Designing a minibinder against Actinomycetes lactate dehydrogenase

The target is lactate dehydrogenase from Actinomycetes, or possibly one domain of it: MRHPKVTIVGAAGGVGSSLAHLLITAPDAYEIALIGRDTRSVACLLMDSESLAPLGRPPVVGHGDTGDFHDSDIIVITASVPLTAWAPRADSMSANAEVVHPYFREITKVSADWRGHVIVVTNPIDVLSGWLRRHTHFGRSRILGYSWNDSLRLRVAVARALGEDAADITAWVIGEHGDAFVPLFGHVLSKGRHVRVSARQRESVLAELRDFYTRWGRLGRARTTVWTTASGVARMIHDLTHGRSADWTASVALNGEYGLSDVNVGVPVTMDARGVLRVVEWGLDEAEHTALHQAASLVRQRVDGLGAL

The starting binder is: LDTEGVETFEYDDILYSYKKVKNVFIVWTDDEDNLMLGVRHDDGTITVYDEDGDEVFTVPESKLKR

Here is the predicted structure of the unmutated complex.
Amino acid sequence: MRHPKVTIVGAAGGVGSSLAHLLITAPDAYEIALIGRDTRSVACLLMDSESLAPLGRPPVVGHGDTGDFHDSDIIVITASVPLTAWAPRADSMSANAEVVHPYFREITKVSADWRGHVIVVTNPIDVLSGWLRRHTHFGRSRILGYSWNDSLRLRVAVARALGEDAADITAWVIGEHGDAFVPLFGHVLSKGRHVRVSARQRESVLAELRDFYTRWGRLGRARTTVWTTASGVARMIHDLTHGRSADWTASVALNGEYGLSDVNVGVPVTMDARGVLRVVEWGLDEAEHTALHQAASLVRQRVDGLGAL
Amino acid sequence: LDTEGVETFEYDDILYSYKKVKNVFIVWTDDEDNLMLGVRHDDGTITVYDEDGDEVFTVPESKLKR
Repeated sequence: MRHPKVTIVGAAGGVGSSLAHLLITAPDAYEIALIGRDTRSVACLLMDSESLAPLGRPPVVGHGDTGDFHDSDIIVITASVPLTAWAPRADSMSANAEVVHPYFREITKVSADWRGHVIVVTNPIDVLSGWLRRHTHFGRSRILGYSWNDSLRLRVAVARALGEDAADITAWVIGEHGDAFVPLFGHVLSKGRHVRVSARQRESVLAELRDFYTRWGRLGRARTTVWTTASGVARMIHDLTHGRSADWTASVALNGEYGLSDVNVGVPVTMDARGVLRVVEWGLDEAEHTALHQAASLVRQRVDGLGAL
Repeated sequence: LDTEGVETFEYDDILYSYKKVKNVFIVWTDDEDNLMLGVRHDDGTITVYDEDGDEVFTVPESKLKR
């Protein structure tokens, strides 16, 4: 195959359609398979994309179904129920598990020699990626939960607290994507140099992080962050298909790292066109270590509560 | 979605499909790609929210099977 193949589940949704658009217009070419629940919505996207051909490289995009999984280099899972504050989190989690279940079942049929990646964007990403991993026969590094938005939000907050440009900040969040995230203040860089974040600055950053969805909700919409998510996933796809070694945080199955096994939580990883190369084990202080283990325990409990695929 | 456990109801001349999962309902129509979410309230009603989290309608729970 000349182009990496990307199959997008939930392709007509906000994240899915934005991702498809970014991949069609990317400098590197992709073959794109679009899986939506309603084939007319996908047909509209395909018809629209044909008009892009005069602007450059003709798009290679088409209708997809689960038969495309076997030869995909990347499978992206974005299908979900709406976000609402009025539903209990556990019930929304169970609804999303039901939504992704038929796609996960088809992924479990992919051979053990498959060298592609599944990127789980549907929340709860740590739980769903762990659920899928338990039922697949391919290597643990093939399933990634997309949690990088937490690190991006940390970088913005740190840059604000330091009075610096956000593009110059390197900073990382680990743990559970959502309630039990763990910012790593001991590993902040500005322009490639280690920077200490004072206790007062940490308090300011933590307040901003804790209040993010409250402020988002006050703008009148419960919709998730589409542009950030689609952009981050597109960059991850690039790094997994064309990239040189790059540092990320992602939810991956642990096998002894941080003293944890058989659980998916957000951790630092390196990846390139060969895939996820390793989990990076940074030193954690006692509070960070405890918080990470508590996040892992929560994720494991929730995965144990799901049924078989 | 698996078809097992899928039911239907009609509201305002539109046929909706739904599936109950714990205390919420996955709700959709054949004319829309995006899923909706039905949330049960203590007063015996269910509110259906669209992909933006906006309320679309509220119906008595009796319109949907248990």

Every structure and outcome described here comes from computational prediction, and none has been measured.

Variant 1. What does p.Ile26Glu, in the binder's third strand, do to the starting design? Result: predicted binding is greatly reduced. Ile26 rests against the target's Val81, Ala95 and Glu98, whereas the glutamate variant cannot be placed on the target with confidence. A negative charge is probably costly here, since it would shed water to sit among nonpolar groups and beside another acid. The starting design remains the parent, meaning the best design so far, on which the next replacement is made.

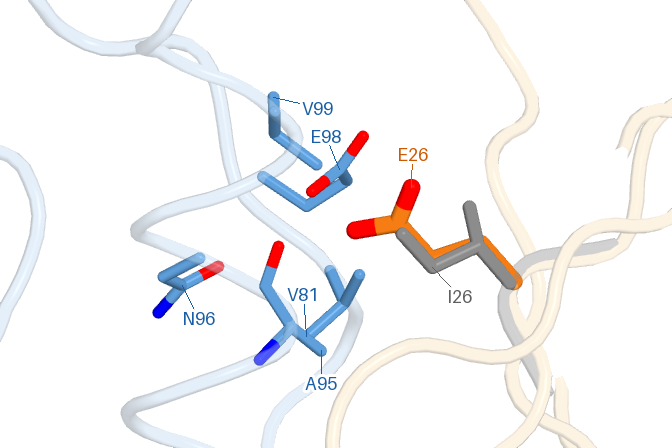
The p.Ile26Glu variant laid onto the parent's pose near target Val81, Ala95, Asn96, Glu98 and Val99, with the old side chain gray, the new one orange and target residues blue. In every panel, a dashed line is a polar contact in that particular model; the text goes by what most predictions agree on, which may be fewer bonds.

Variant 2. How does p.Leu1Val, at the binder's N-terminus, compare with the parent? Result: predicted binding is improved. Valine lies against the same helical target residues as leucine, Glu98 and Val99. The shorter, branched side chain may fit more neatly, but the contacts themselves do not explain the gain. This variant becomes the parent.

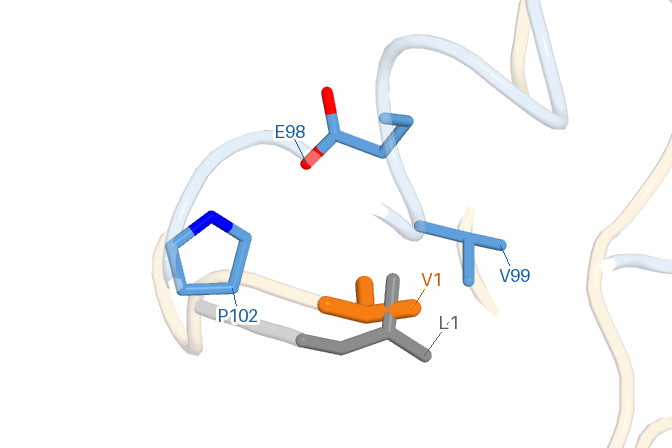
The p.Leu1Val replacement with target Glu98, Val99 and Pro102.

Variant 3. What happens with p.Asp33Pro, in the loop after the third strand? Result: predicted binding is essentially unchanged. Asp33 nestles against the target's Ala12, Gly36, Arg37, Asp38 and Ser41, and hydrogen-bonds to Arg37 and Asp38. Proline, with no backbone NH or polar side chain, only grazes this patch, while binder Leu35 registers contact with Arg37. The aspartate's bonds appear more dispensable than they look. The parent is kept.

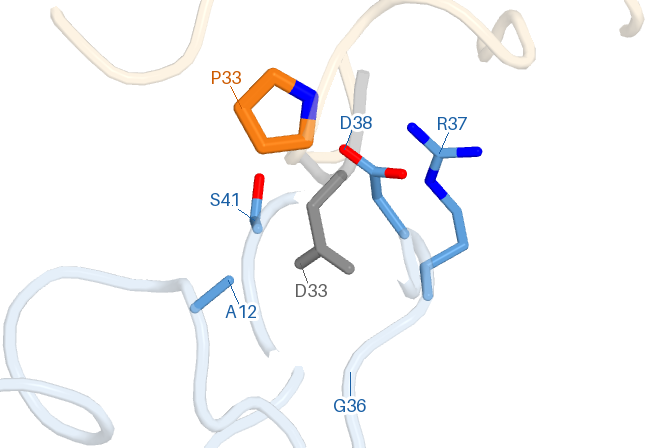
The p.Asp33Pro replacement with target Ala12, Gly36, Arg37, Asp38 and Ser41.

Variant 4. Does p.Thr3Lys, in the N-terminal loop, make a difference? Result: it leaves predicted binding about the same. Neither threonine nor lysine keeps in contact with the target, so the added positive charge has no evident partner there. Binder Leu35 again meets target Arg37, to no clear benefit, and Thr3 stays.

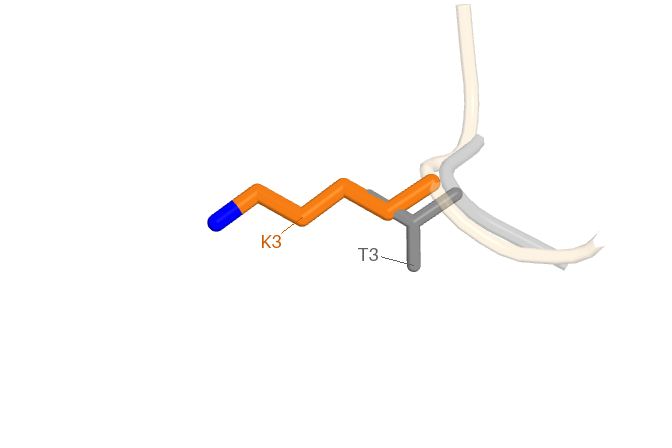
The p.Thr3Lys replacement, with no target residue near enough to draw.

Variant 5. What follows from the charge reversal p.Asp2Arg in the same loop? Result: predicted binding is effectively unchanged. Asp2 hydrogen-bonds to target His101 but sits near the like charge of Glu98. Arginine keeps a bond to His101, lies against both residues, and adds a salt bridge and a backbone hydrogen bond with Glu98. The pairing looks better, yet its benefit may be offset by the cost of desolvating and ordering a long side chain. The replacement is not retained.

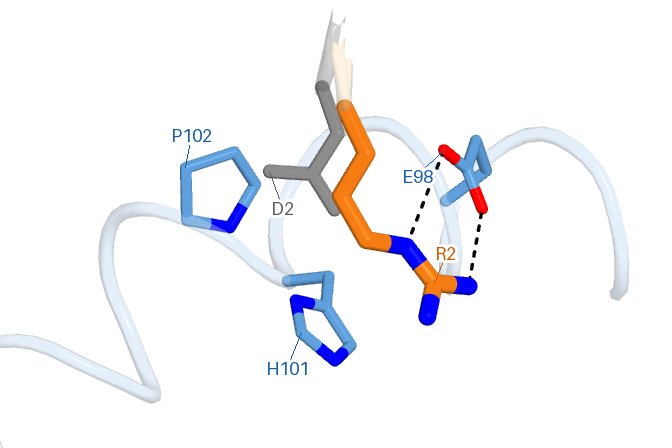
The p.Asp2Arg replacement with target Glu98, His101 and Pro102.

Variant 6. How does p.Asp31Arg fare in the loop after the third strand? Result: there is no clear change in predicted binding. Asp31 forms a salt bridge with target Arg40, while arginine merely brushes Asp38 and Arg40. Since both the lost bridge and the reversed charge are tolerated, this pairing probably contributes little. The parent stands.

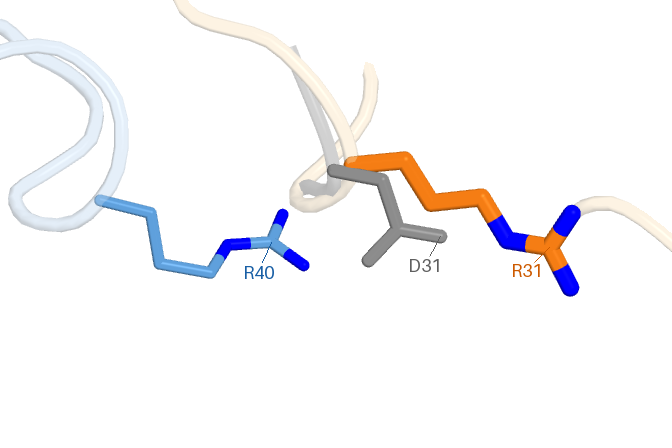
The p.Asp31Arg replacement with target Arg40.

Variant 7. And what of p.Asp31Glu, which keeps the charge but lengthens the side chain? Result: predicted binding again holds level. Glutamate also loses the bridge to target Arg40, making only glancing contact with it and Asp38. With either charge giving the same outcome, position 31 seems permissive. Asp31 remains.

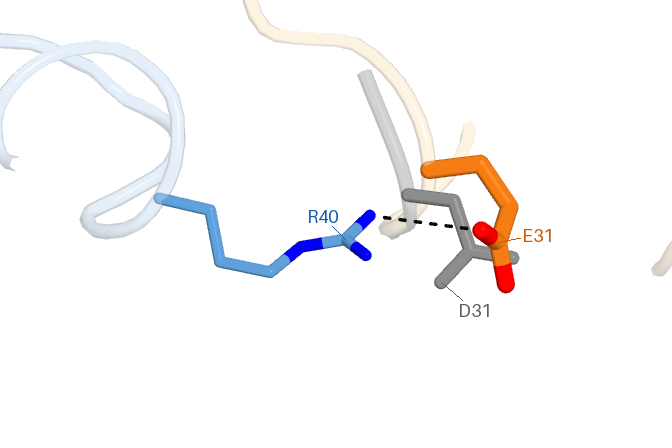
The p.Asp31Glu replacement with target Arg40.

Variant 8. What is the effect of p.Asn23Leu, in the loop before the third strand? Result: predicted binding is reduced. Asparagine hardly reaches target Asp91, whereas leucine presses against it. Elsewhere, binder Asp2 gains contact with His101 and binder Glu51 forms a salt bridge with Arg223, yet the variant still does worse. Leucine may crowd a carboxylate that prefers water, or the turn may need asparagine's backbone preferences. The replacement is dropped.

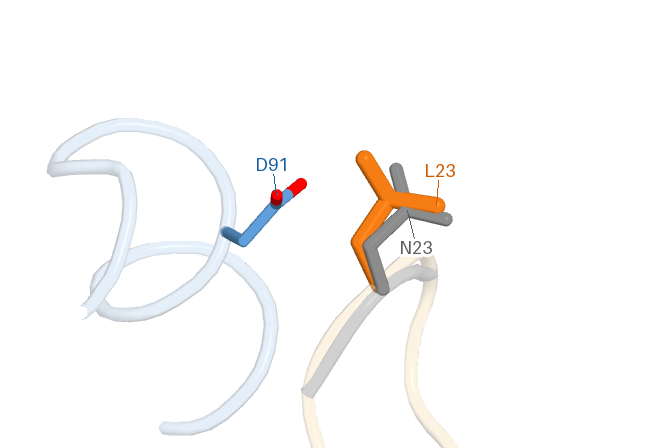
The p.Asn23Leu replacement with target Asp91.

Variant 9. What does trimming a loop side chain through p.Asp33Ala do? Result: predicted binding stays about where it was. Like proline, alanine gives up the aspartate's hydrogen bonds and only skims the target's Ala12, Arg37, Asp38 and Ser41. Binder Asn23 meanwhile gains a hydrogen bond to target Asp91. This is further evidence that the carboxylate at position 33 is optional, though the parent keeps it.

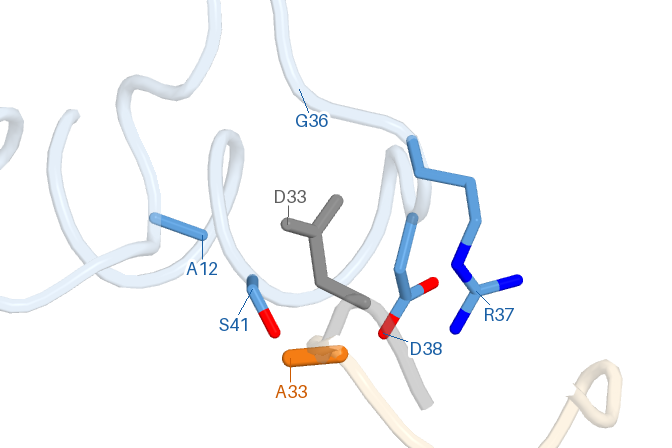
The p.Asp33Ala replacement with target Ala12, Gly36, Arg37, Asp38 and Ser41.

Variant 10. How does p.Glu51Tyr, in the loop after the fifth strand, perform? Result: predicted binding is practically unchanged. Both side chains make only fleeting contact with target Pro82. An aromatic ring can stack on proline, but this one apparently does not settle there. Contacts gained by binder Asp2 with His101 and binder Leu35 with Arg37 bring no net advantage, and Glu51 is kept.

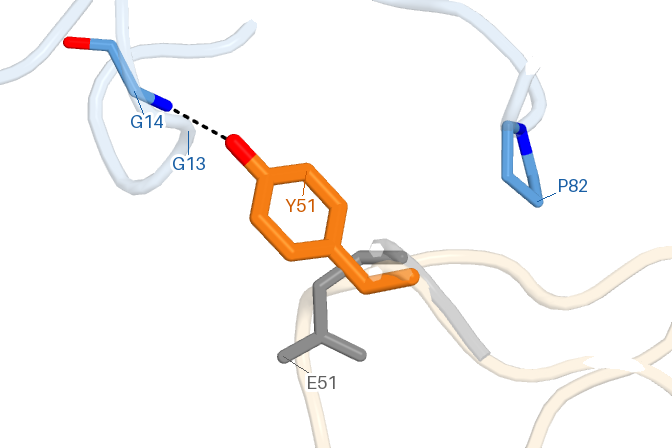
The p.Glu51Tyr replacement with target Gly13, Gly14 and Pro82.

Variant 11. What comes of p.Asp52Asn, which removes a charge from that loop? Result: the replacement improves predicted binding. The parent's Asp52 forms a salt bridge with target Arg223. Asparagine instead lies against Arg223 and makes a backbone-to-backbone hydrogen bond with target Ala222, a bond also seen in the starting design. A neutral amide may let this acid-rich binder loop settle with less internal repulsion and a smaller desolvation cost. Asn52 is carried forward in the new parent.

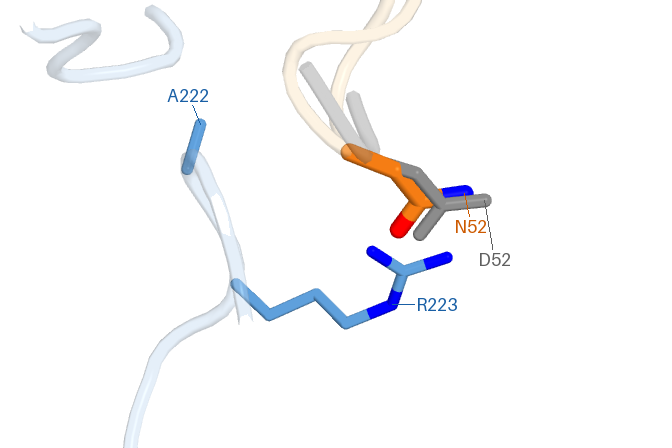
The p.Asp52Asn replacement with target Ala222 and Arg223.

Variant 12. What happens with p.Leu35Tyr, in the loop before the fourth strand? Result: predicted binding is improved over the parent. Leucine contacts the target's Arg37, Val81 and Val99, and tyrosine keeps these while also reaching Ser80. Binder Ile26 now touches Val99 too, although binder Asp33 loses Ser41. The larger ring probably fills this partly nonpolar surface more fully, with a hydroxyl suited to its polar edge. This variant becomes the parent.

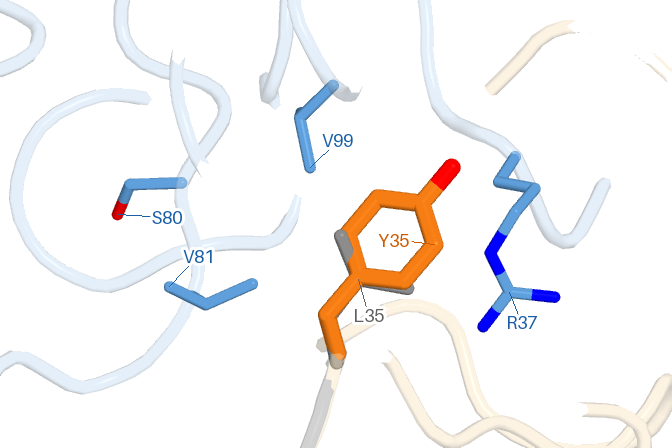
The p.Leu35Tyr replacement with target Arg37, Ser80, Val81 and Val99.

Variant 13. How does p.Val39Lys, in the fourth strand, compare? Result: no real change in predicted binding follows. Valine sits against target Trp86 and Ala87, while lysine keeps only Trp86, perhaps through its hydrocarbon stem. Binder Asn23, Val24 and Asn34 gain contacts with the target's Asp91, Trp86 and Arg37, respectively. Binder Ile26, Tyr35 and Asn52 lose theirs with Val99, Ser80 and Arg223. These shifts may cancel out, and Val39 stays.

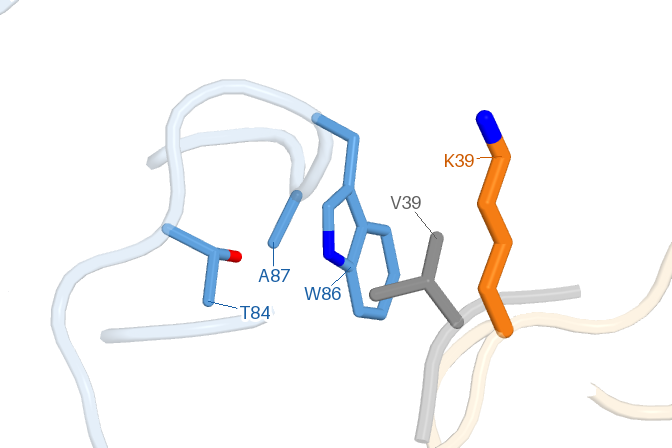
The p.Val39Lys replacement with target Thr84, Trp86 and Ala87.

Variant 14. What does p.Asp33Pro do now that the parent carries Asn52 and Tyr35? Result: predicted binding is once more about unchanged. Proline trades the aspartate's hydrogen bonds and its contacts around target Arg37 for contact with Ser41. Binder Asn34 engages target Ala12, while binder Asp30 approaches the like charge of Asp38. Binder Tyr35 loses Ser80, and binder Asn52 and Asp54 lose their hold on Arg223. The interface seems able to rearrange without net gain or loss, so the parent is kept.

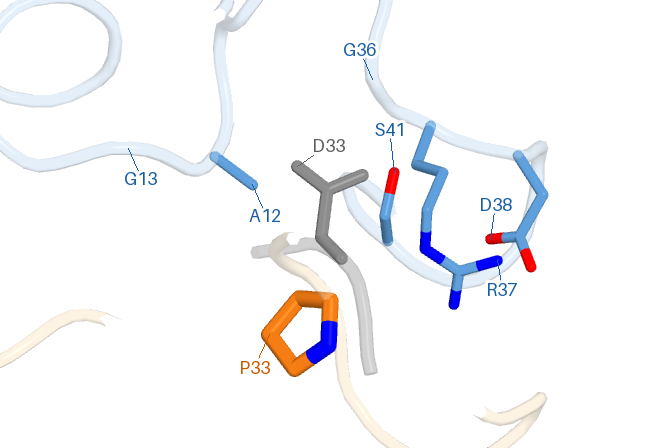
The p.Asp33Pro replacement with target Ala12, Gly13, Gly36, Arg37, Asp38 and Ser41.

The best design overall is variant 12, p.Leu1Val/p.Leu35Tyr/p.Asp52Asn, with a confidently modelled interface and predicted binding greatly improved over the start. Its sequence is: VDTEGVETFEYDDILYSYKKVKNVFIVWTDDEDNYMLGVRHDDGTITVYDENGDEVFTVPESKLKR

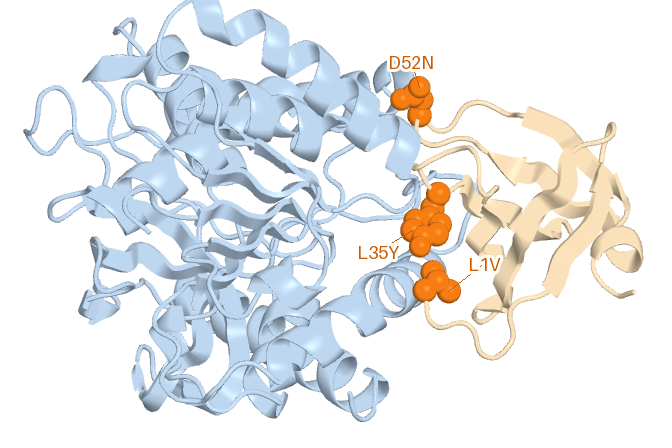
The whole final complex, with the target pale blue, the binder pale orange and the side chains that differ from the start as orange spheres.

For this target, the predictions favor close nonpolar packing on the surface formed by Val81, Ala95, Glu98 and Val99. On the binder, that means a hydrophobic residue such as isoleucine at position 26, tyrosine at 35 reaching toward target Arg37 and Ser80, and valine over leucine at 1. They also favor neutral asparagine at binder position 52, beside target Ala222 and Arg223.

Other modelled contacts are untested by replacement. These include binder Lys19 and Val21 on the helix bearing Glu98, Trp28 on Arg37, Leu37 on Val81 and Pro82, Tyr49 on Trp86, and Asp54 with Arg221 and Arg223. Binder positions 2, 3, 31, 33, 39 and 51 tolerate the replacements tried, and making or breaking a salt bridge is a poor guide to the outcome. The predictions argue against leucine at position 23, beside target Asp91, and most strongly against an acid at position 26.